# Side-chain chemistry at a minibinder interface with a DUF2147 protein

The site considered here poses a problem of mixed chemistry. Its strands carry leucine, isoleucine and alanine side chains among arginines and a glutamate, while nearby loops add further polar and charged groups. A binder must cover nonpolar surface without stranding those groups away from water. The target is a DUF2147 domain-containing protein from Acuticoccus sediminis, and the binder is an 87-residue minibinder. All structures and effects on binding described here come from computation, not experiment.

Target sequence: MFKTLRATLLTAAVVVETGLSLVGPACAQSSGPDAALGIWETANGDIRFEMFADDDRYAGRIIYGALMVEPDGTFKRDVKNPDPALRGRSLEGIVFLTGLTWDPEDQRLEDGSLYLAPRGETASARVTVEGETMELRAYRGTPMLGRTLEFRRVGR

Starting binder: MDFEFEFDFDEDEFSEETFERLLRQLERLLREVKRRSENGEDDEDDEQLIRYLESSLRRVRGGENNEESAKELKSALQGAIFQYLLP

Backbone model:
């Protein structure tokens, strides 16, 4: 019984959140960098974030991270941050991805900066969107030595 | 840690073999994080990662060996490696 409850939970969540897709996604799916705008989530739902326009660039802020919260659901503090003055701040809503710049030749967002709060470290980032899928690639030095994390669009 | 994934996480290529491979990779990652925690600096983030990976294993072992479980397993591996194990 409980091992099949996943479908039931997905149905309830889909009903609430799919109402938003009828209003926003078609407009947000224009070609170019605006395809990255909106809310993105890993397949298991353990990382959710929002991409937004920041002047002539693009940025991302955390909505939820399973490794960013205490067991009671409250967000952890930014205790690994290299700047001691920031170590007391909550991880809730931090802007972890900044400075993404559109490259029309490669059709992706390039030269971003990614802050990885669990380690207190920064990496370079690029973002590629294909339809409803996003690839966020983090790297130091060459992009060929990086890691990629896949997201699905879950909101505008 | 030098944990590497040698396969693309292509959702269109589900098989029982793919699921079992991902499960073994998650179990290997959990063993490595535990070993690092025991041998290295005591780090509260390692303990949370261990709990997260153990919880992910419980969910997958309690479910069916199907495409949805494989996607969840892949997502857990990708997220953990991305957040804690960037080179």
């Amino acid at each position: 019984m409980f091992k099949t409850l996943r479908a039931t939970l997905l149905t309830a969540a889909v009903v609430v959140e799919t109402g938003l897709s009828l209003v926003g996604p078609a407009c947000a799916q224009s070609s170019g960098p605006d395809a990255a705008l909106g809310i993105w989530e890993t397949a298991n739902g353990d990382i959710r974030f929002e991409m937004f326009a920041d002047d002539d660039r693009y940025a991302g802020r955390i909505i939820y991270g399973a490794l960013m919260v205490e067991p009671d659901g409250t967000f952890k503090r930014d205790v690994k941050n290299p700047d001691p003055a920031l170590r007391g701040r909550s991880l809730e809503g931090i802007v972890f991805l900044t400075g993404l710049t559109w490259d029309p030749e490669d059709q992706r967002l390039e030269d971003g900066s990614l802050y990885l709060a669990p380690r207190g470290e920064t990496a370079s980032a690029r973002v590629t969107v294909e339809g409803e899928t996003m690839e966020l690639r983090a790297y130091r030095g060459t992009p060929m030595l990086g890691r990629t994390l896949e997201f699905r669009r879950v909101g505008r | 840690m030098d944990f590497e994934f040698e396969f693309d996480f292509d959702e269109d290529e589900f098989s029982e073999e793919t699921f079992e491979r991902l499960l073994r990779q998650l179990e290997r990652l959990l063993r490595e994080v535990k070993r690092r925690s025991e041998n290295g600096e005591d780090d509260e983030d390692d303990e949370q990662l261990i709990r997260y990976l153990e919880s992910s294993l419980r969910r997958v072992r309690g479910g069916e060996n199907n495409e949805e479980s494989a996607k969840e397993l892949k997502s857990a591996l990708q997220g953990a490696i991305f957040q804690y194990l960037l080179p």

Each variant carries one or more swaps in the binder and is compared with the working design, the best found up to that point.

## 1. Positions 36 and 78

Swapping arginine 36 to asparagine in helix 1 and glutamine 78 to tyrosine in helix 3 weakens the modelled interaction. Asn36 escapes a like-charge approach to the target's Arg119, and Tyr78 only grazes the target's Thr148 and Leu149. Elsewhere, the binder's Lys74 loses its salt bridge to the target's Glu150, and its Phe82 trades the target's Leu116 for Phe96. These shifts may explain the loss, but neither swap can be singled out.

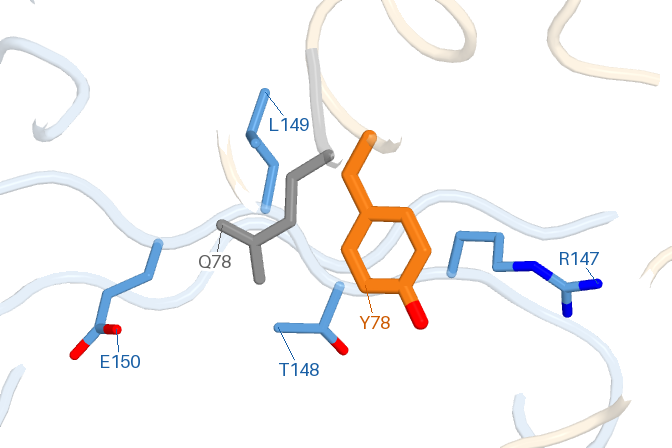
Glutamine 78 to tyrosine near the target's Arg147, Thr148, Leu149 and Glu150, with the old side chain gray, the new one orange and target residues blue. Each close-up shows one of several predicted models, with close polar atoms joined by dashes; the text follows the consensus of the predictions, so the two can differ.

## 2. Position 52

Changing tyrosine 52 to alanine in helix 2 leaves the ranking essentially unchanged. The tyrosine hydrogen-bonds to the target's Asn44 and Asp46 and rests against Ala66 and Leu67, whereas alanine merely brushes Leu67. Those bonds may do little more than repay the cost of displacing water. The working design keeps tyrosine.

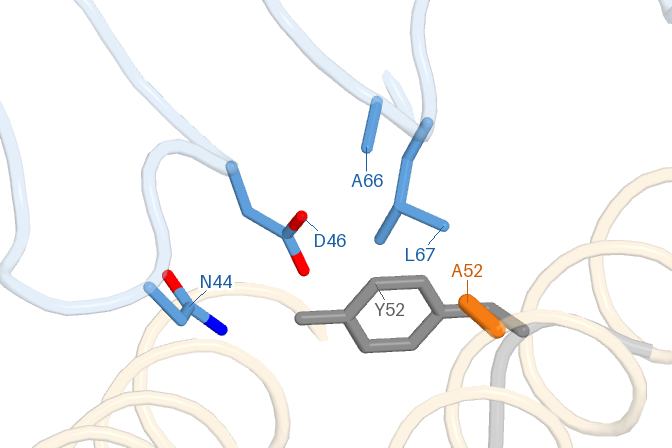
Tyrosine 52 to alanine beside the target's Asn44, Asp46, Ala66 and Leu67.

## 3. Position 69

With serine 69 to histidine in helix 3, the predicted effect is negative. Neither side chain makes a lasting contact with the target, so the contacts leave this result unexplained.

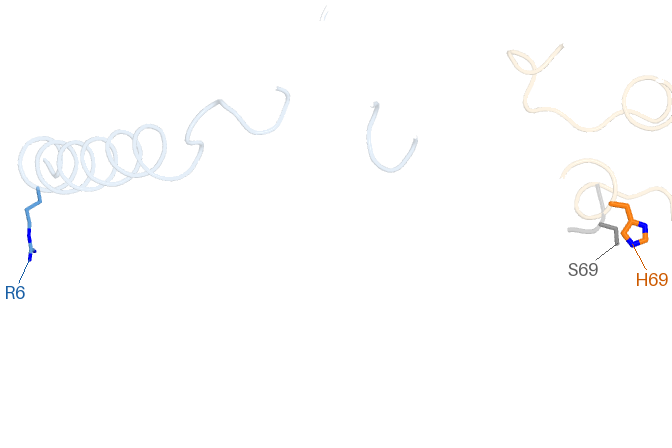
Serine 69 to histidine, shown with the target's Arg6.

## 4. Position 74

The swap of lysine 74 to proline gives a large predicted loss. The lysine forms a salt bridge with the target's Glu150, while the proline variant cannot be placed reliably on the target. Proline removes the charge and also lacks the backbone NH that a helix needs, so distortion of helix 3 is a plausible contributor.

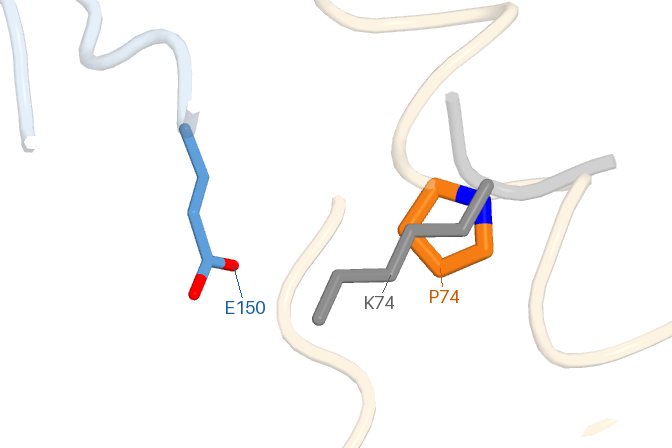
Lysine 74 to proline, shown with the target's Glu150.

## 5. Position 72

The variant with glutamate 72 to serine in helix 3 ranks higher and becomes the working design. Both residues only skim the target's Asn44, while the binder's Phe82 gains contact with the target's Thr148. A smaller, neutral side chain may let the helix settle better, although the same Phe82 contact appeared without benefit in variant 2.

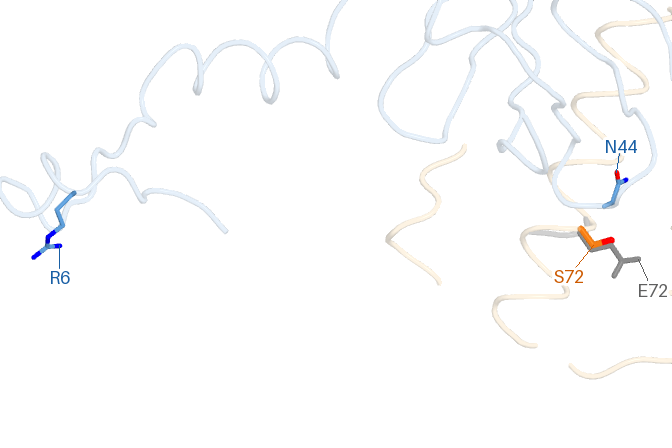
Glutamate 72 to serine near the target's Arg6 and Asn44.

## 6. Position 59

Exchanging arginine 59 to tyrosine in helix 2 yields a variant that underperforms in silico. The arginine lies just within reach of the target's Asp46, and tyrosine finds no stable partner. Even a loose attraction between opposite charges may be worth retaining here.

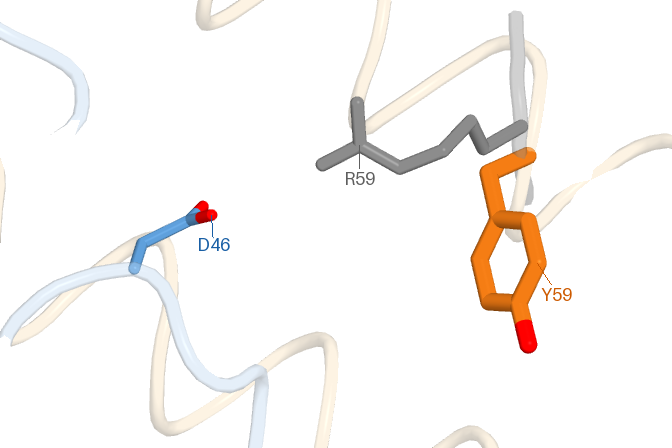
Arginine 59 to tyrosine near the target's Asp46.

## 7. Position 42

The predicted effect of aspartate 42 to lysine is neutral. This loop position stays clear of the target with either charge. Nearby, the binder's Glu44 gains a salt bridge to the target's Lys76 but also approaches the like-charged Glu70, changes that may offset each other. The swap is not retained.

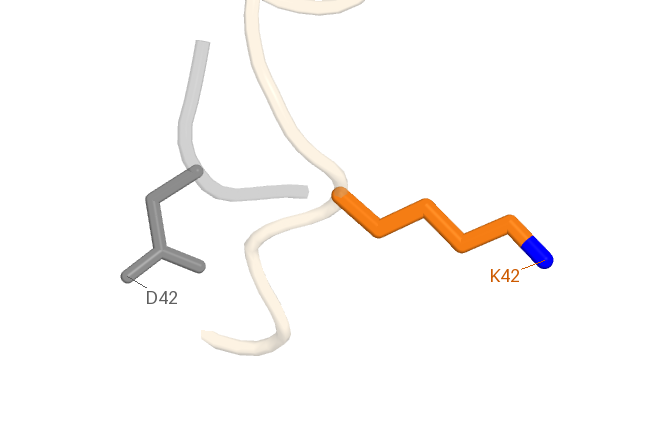
Aspartate 42 to lysine, with the old binder laid onto the new pose and no target residue close enough to draw.

## 8. Position 85

With leucine 85 to tyrosine in the C-terminal loop, the modelled interaction gets stronger. Leucine hardly meets the target's Arg147, whereas the tyrosine residue hydrogen-bonds to it through the binder's backbone. The binder's Gln83 also comes to rest on the target's Pro118. Since the new bond does not use the phenolic hydroxyl, the benefit may lie in how the tail is positioned. Tyr85 joins Ser72 in the working design.

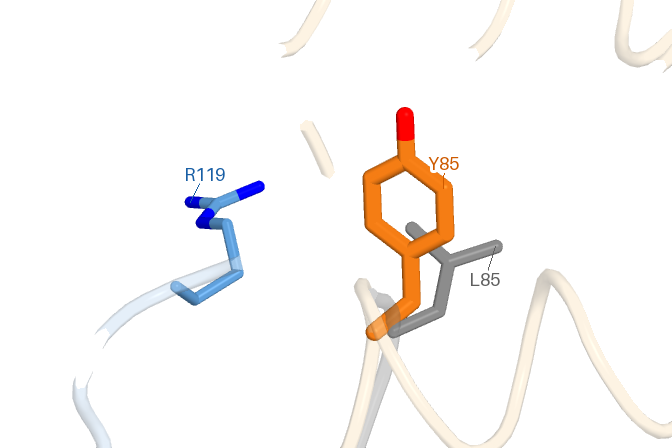
Leucine 85 to tyrosine, shown with the target's Arg119.

## 9. Position 6

A variant with glutamate 6 to arginine ranks about level with the working design. Neither residue at this binder loop position engages the target, which is consistent with its indifference to charge reversal. Glutamate stays.

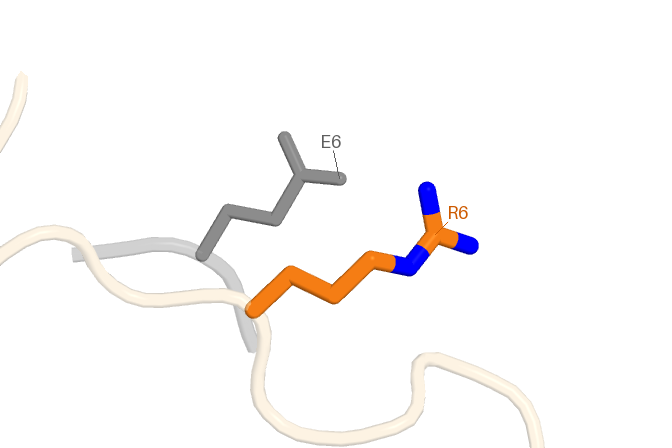
Glutamate 6 to arginine, with no target residue close enough to draw.

## 10. Position 75

After serine 75 to glutamine in helix 3, the modelled interaction is much weaker. Serine hydrogen-bonds to the backbone of the target's Ala43 and Asn44, and to the Asn44 side chain. Glutamine still lies against both residues but keeps only the bond to the Asn44 backbone, and the binder's Tyr52 loses its own bond to that asparagine. The loop appears to need a short polar group, with glutamine too long to reproduce the geometry.

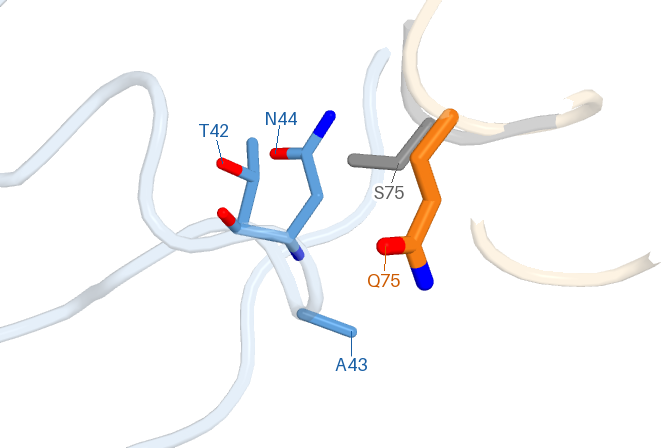
Serine 75 to glutamine against the target's Thr42, Ala43 and Asn44.

## 11. Positions 48 and 86

Combining glutamine 48 to arginine in helix 2 with leucine 86 to histidine in the tail gives a predicted loss. Arg48 gains a salt bridge to the target's Glu70, but gives up hydrogen bonds to Ala66 and Lys76 and brings positive charge close to that lysine. His86 bonds to the target's Glu121 and Arg140 while abandoning leucine's packing against Ala138 and Arg147. The new polar contacts apparently fail to compensate, though either swap could be responsible.

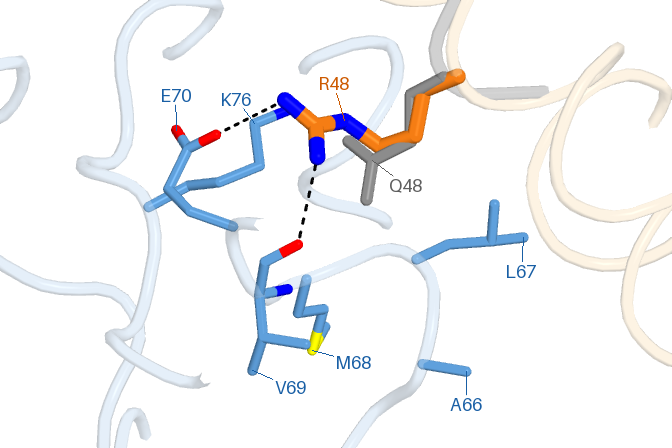
Glutamine 48 to arginine near the target's Ala66, Leu67, Val69, Glu70 and Lys76.

## 12. Position 45

Swapping aspartate 45 to asparagine in helix 2 makes no appreciable difference in silico. A salt bridge to the target's Lys80 gives way to a hydrogen bond with the backbone of its Pro118, and the binder's Gln48 loses its bond to the target's Ala66. The exchange seems roughly even, and aspartate is kept.

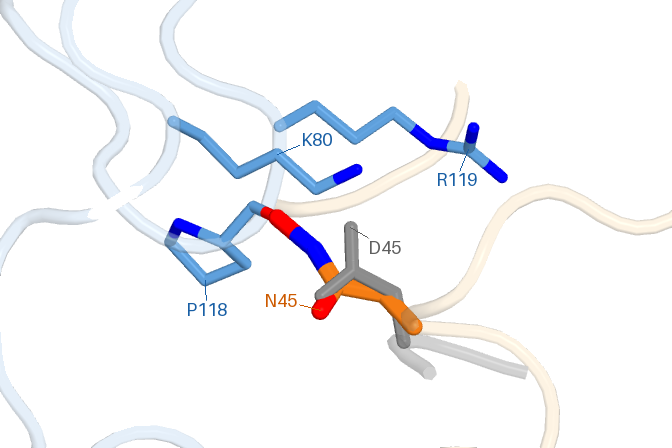
Aspartate 45 to asparagine near the target's Lys80, Pro118 and Arg119.

## 13. Positions 43 and 86

The variant pairing aspartate 43 to serine with leucine 86 to phenylalanine ranks lower. Both positions lie in loops. Ser43 forfeits a salt bridge to the target's Lys80, while Phe86 leaves the target's Ala138 for Ala123 and Arg140, retaining Leu116 and Arg147. The lost charge pair, a poorer fit of the ring, or both could be at fault.

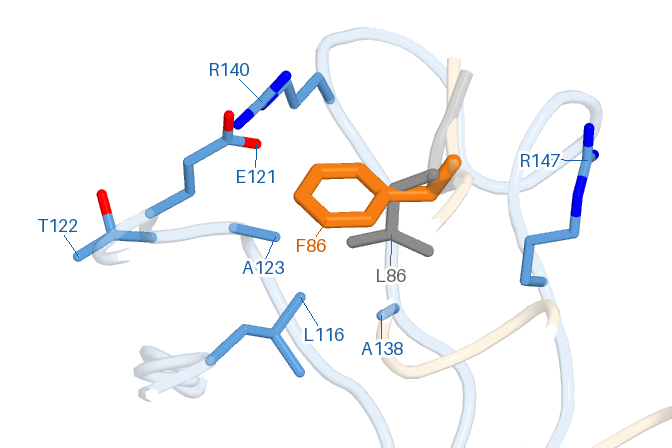
Leucine 86 to phenylalanine among the target's Leu116, Ala123, Ala138, Arg140 and Arg147.

## 14. Position 49

For leucine 49 to proline, the predicted effect is negative. Leucine makes only glancing contact with the target's Leu67, and proline loses even that. The neighbouring binder residue Gln48 also loses its bonds to the backbone of the target's Ala66 and Val69, suggesting that proline disturbs this part of helix 2.

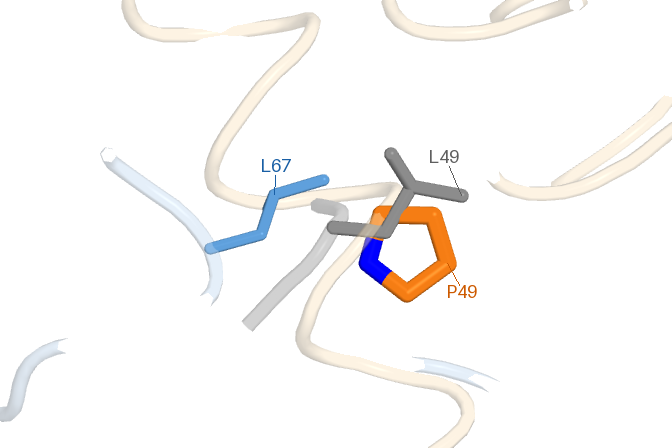
Leucine 49 to proline beside the target's Leu67.

## 15. Positions 79 and 83

Together, glycine 79 to isoleucine and glutamine 83 to leucine in helix 3 produce a predicted gain. Where glycine scarcely reaches the target's Leu149, isoleucine fits against Thr42, Ile47 and Leu149. Position 83 moves from the target's Pro118 to Leu116, and its backbone hydrogen-bonds to Arg119. The binder's Asp45 and Gln78 also engage the target's Arg119 and Glu150, respectively, although Gln48 loses its bonds to Ala66 and Val69. Fuller burial of nonpolar surface is the likely benefit, but the credit cannot be divided. Both swaps enter the working design.

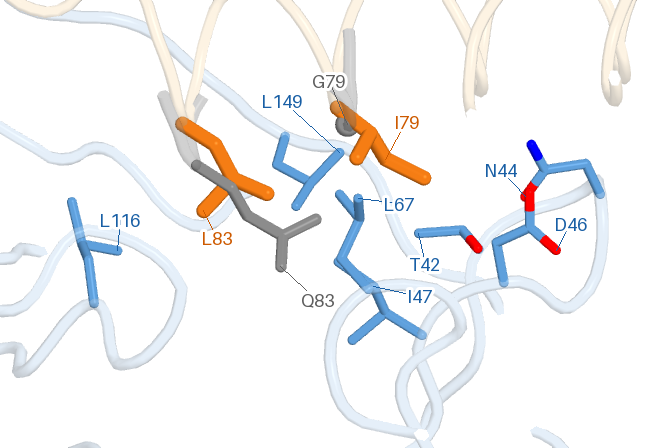
Glycine 79 to isoleucine and glutamine 83 to leucine near the target's Thr42, Ile47, Leu116 and Leu149.

## 16. Positions 52 and 82

A variant carrying tyrosine 52 to histidine and phenylalanine 82 to tryptophan underperforms in silico. His52 keeps the target's Leu67 but drops the bonds to Asn44 and Asp46. Trp82, in helix 3, occupies the same pocket as phenylalanine and adds bonds to the backbone of the target's Leu136 and Arg147, while the binder's Leu83 loses its bond to the target's Arg119. The earlier tolerance of alanine at 52 casts suspicion on the bulkier ring, but tryptophan is not tested alone.

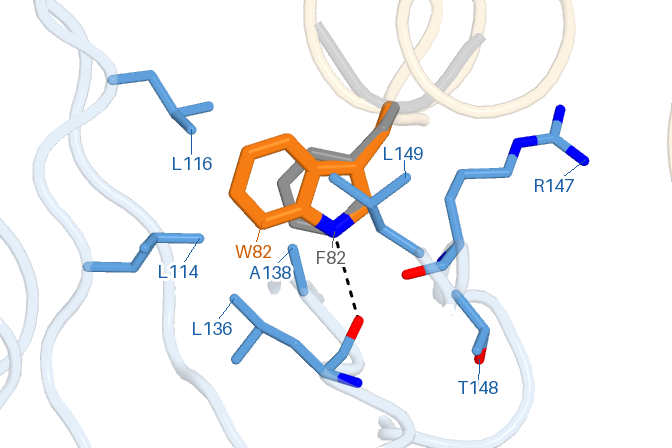
Phenylalanine 82 to tryptophan among the target's Leu114, Leu116, Leu136, Ala138, Arg147 and Leu149.

## 17. Positions 76 and 86

With alanine 76 to proline and leucine 86 to isoleucine, the variant ranks far lower. Position 76 barely meets the target's Asn44 in either form. Ile86 preserves leucine's packing, adding the target's Tyr139 and a bond from its own backbone to Arg140. However, the binder's Arg59 and Lys74 lose their salt bridges to the target's Asp46 and Glu150. Proline within helix 3, next to Ser75, is the likelier cause, though the pairing prevents a firm assignment.

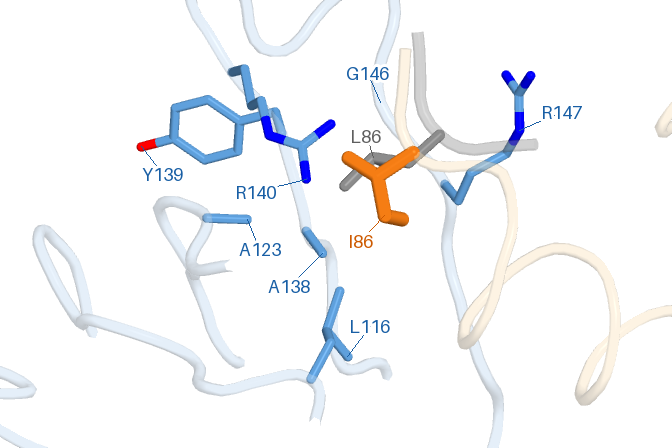
Leucine 86 to isoleucine near the target's Ala138, Tyr139, Arg140 and Arg147.

## What the predictions favor

The best design is variant 15, which carries Ser72, Ile79, Leu83 and Tyr85. It ranks far above the starting binder, and its interface is predicted with confidence.

Final binder: MDFEFEFDFDEDEFSEETFERLLRQLERLLREVKRRSENGEDDEDDEQLIRYLESSLRRVRGGENNEESAKSLKSALQIAIFLYYLP

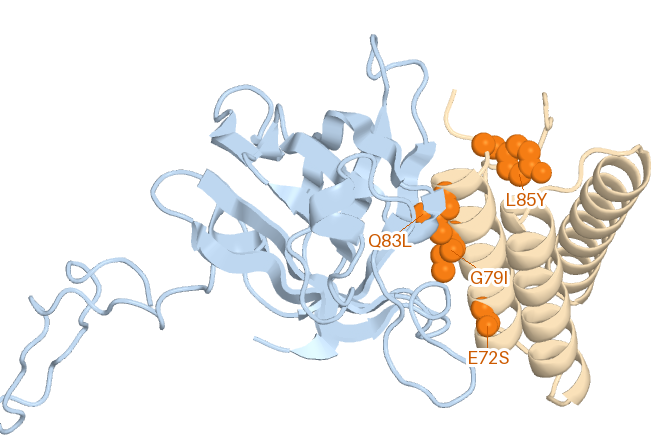
The final complex, with the target pale blue, the binder pale orange and side chains that differ from the start as orange spheres.

The predictions favor a nonpolar face on binder helix 3. Phe82 sits among the target's Leu114, Leu116, Leu136, Ala138 and Leu149, flanked by aliphatic side chains at 79 and 83, which are supported as a pair. The tail follows the target's Arg147, with tyrosine preferred to leucine at 85. Leucine remains at 86, where alternatives were tried only alongside other swaps.

Around this core, the models favor a short hydroxyl side chain at 75 for the target's Ala43–Asn44 loop, and serine over glutamate at 72. Binder Lys74 and Arg59 complement the target's Glu150 and Asp46. Binder positions 6, 42, 45 and 52 tolerate the single swaps tried. The changes to avoid are proline in helices 2 and 3, a longer side chain at 75, tyrosine at 59 and histidine at 69. Extra hydrogen bonds that come at the expense of existing contacts are no guarantee of a predicted gain.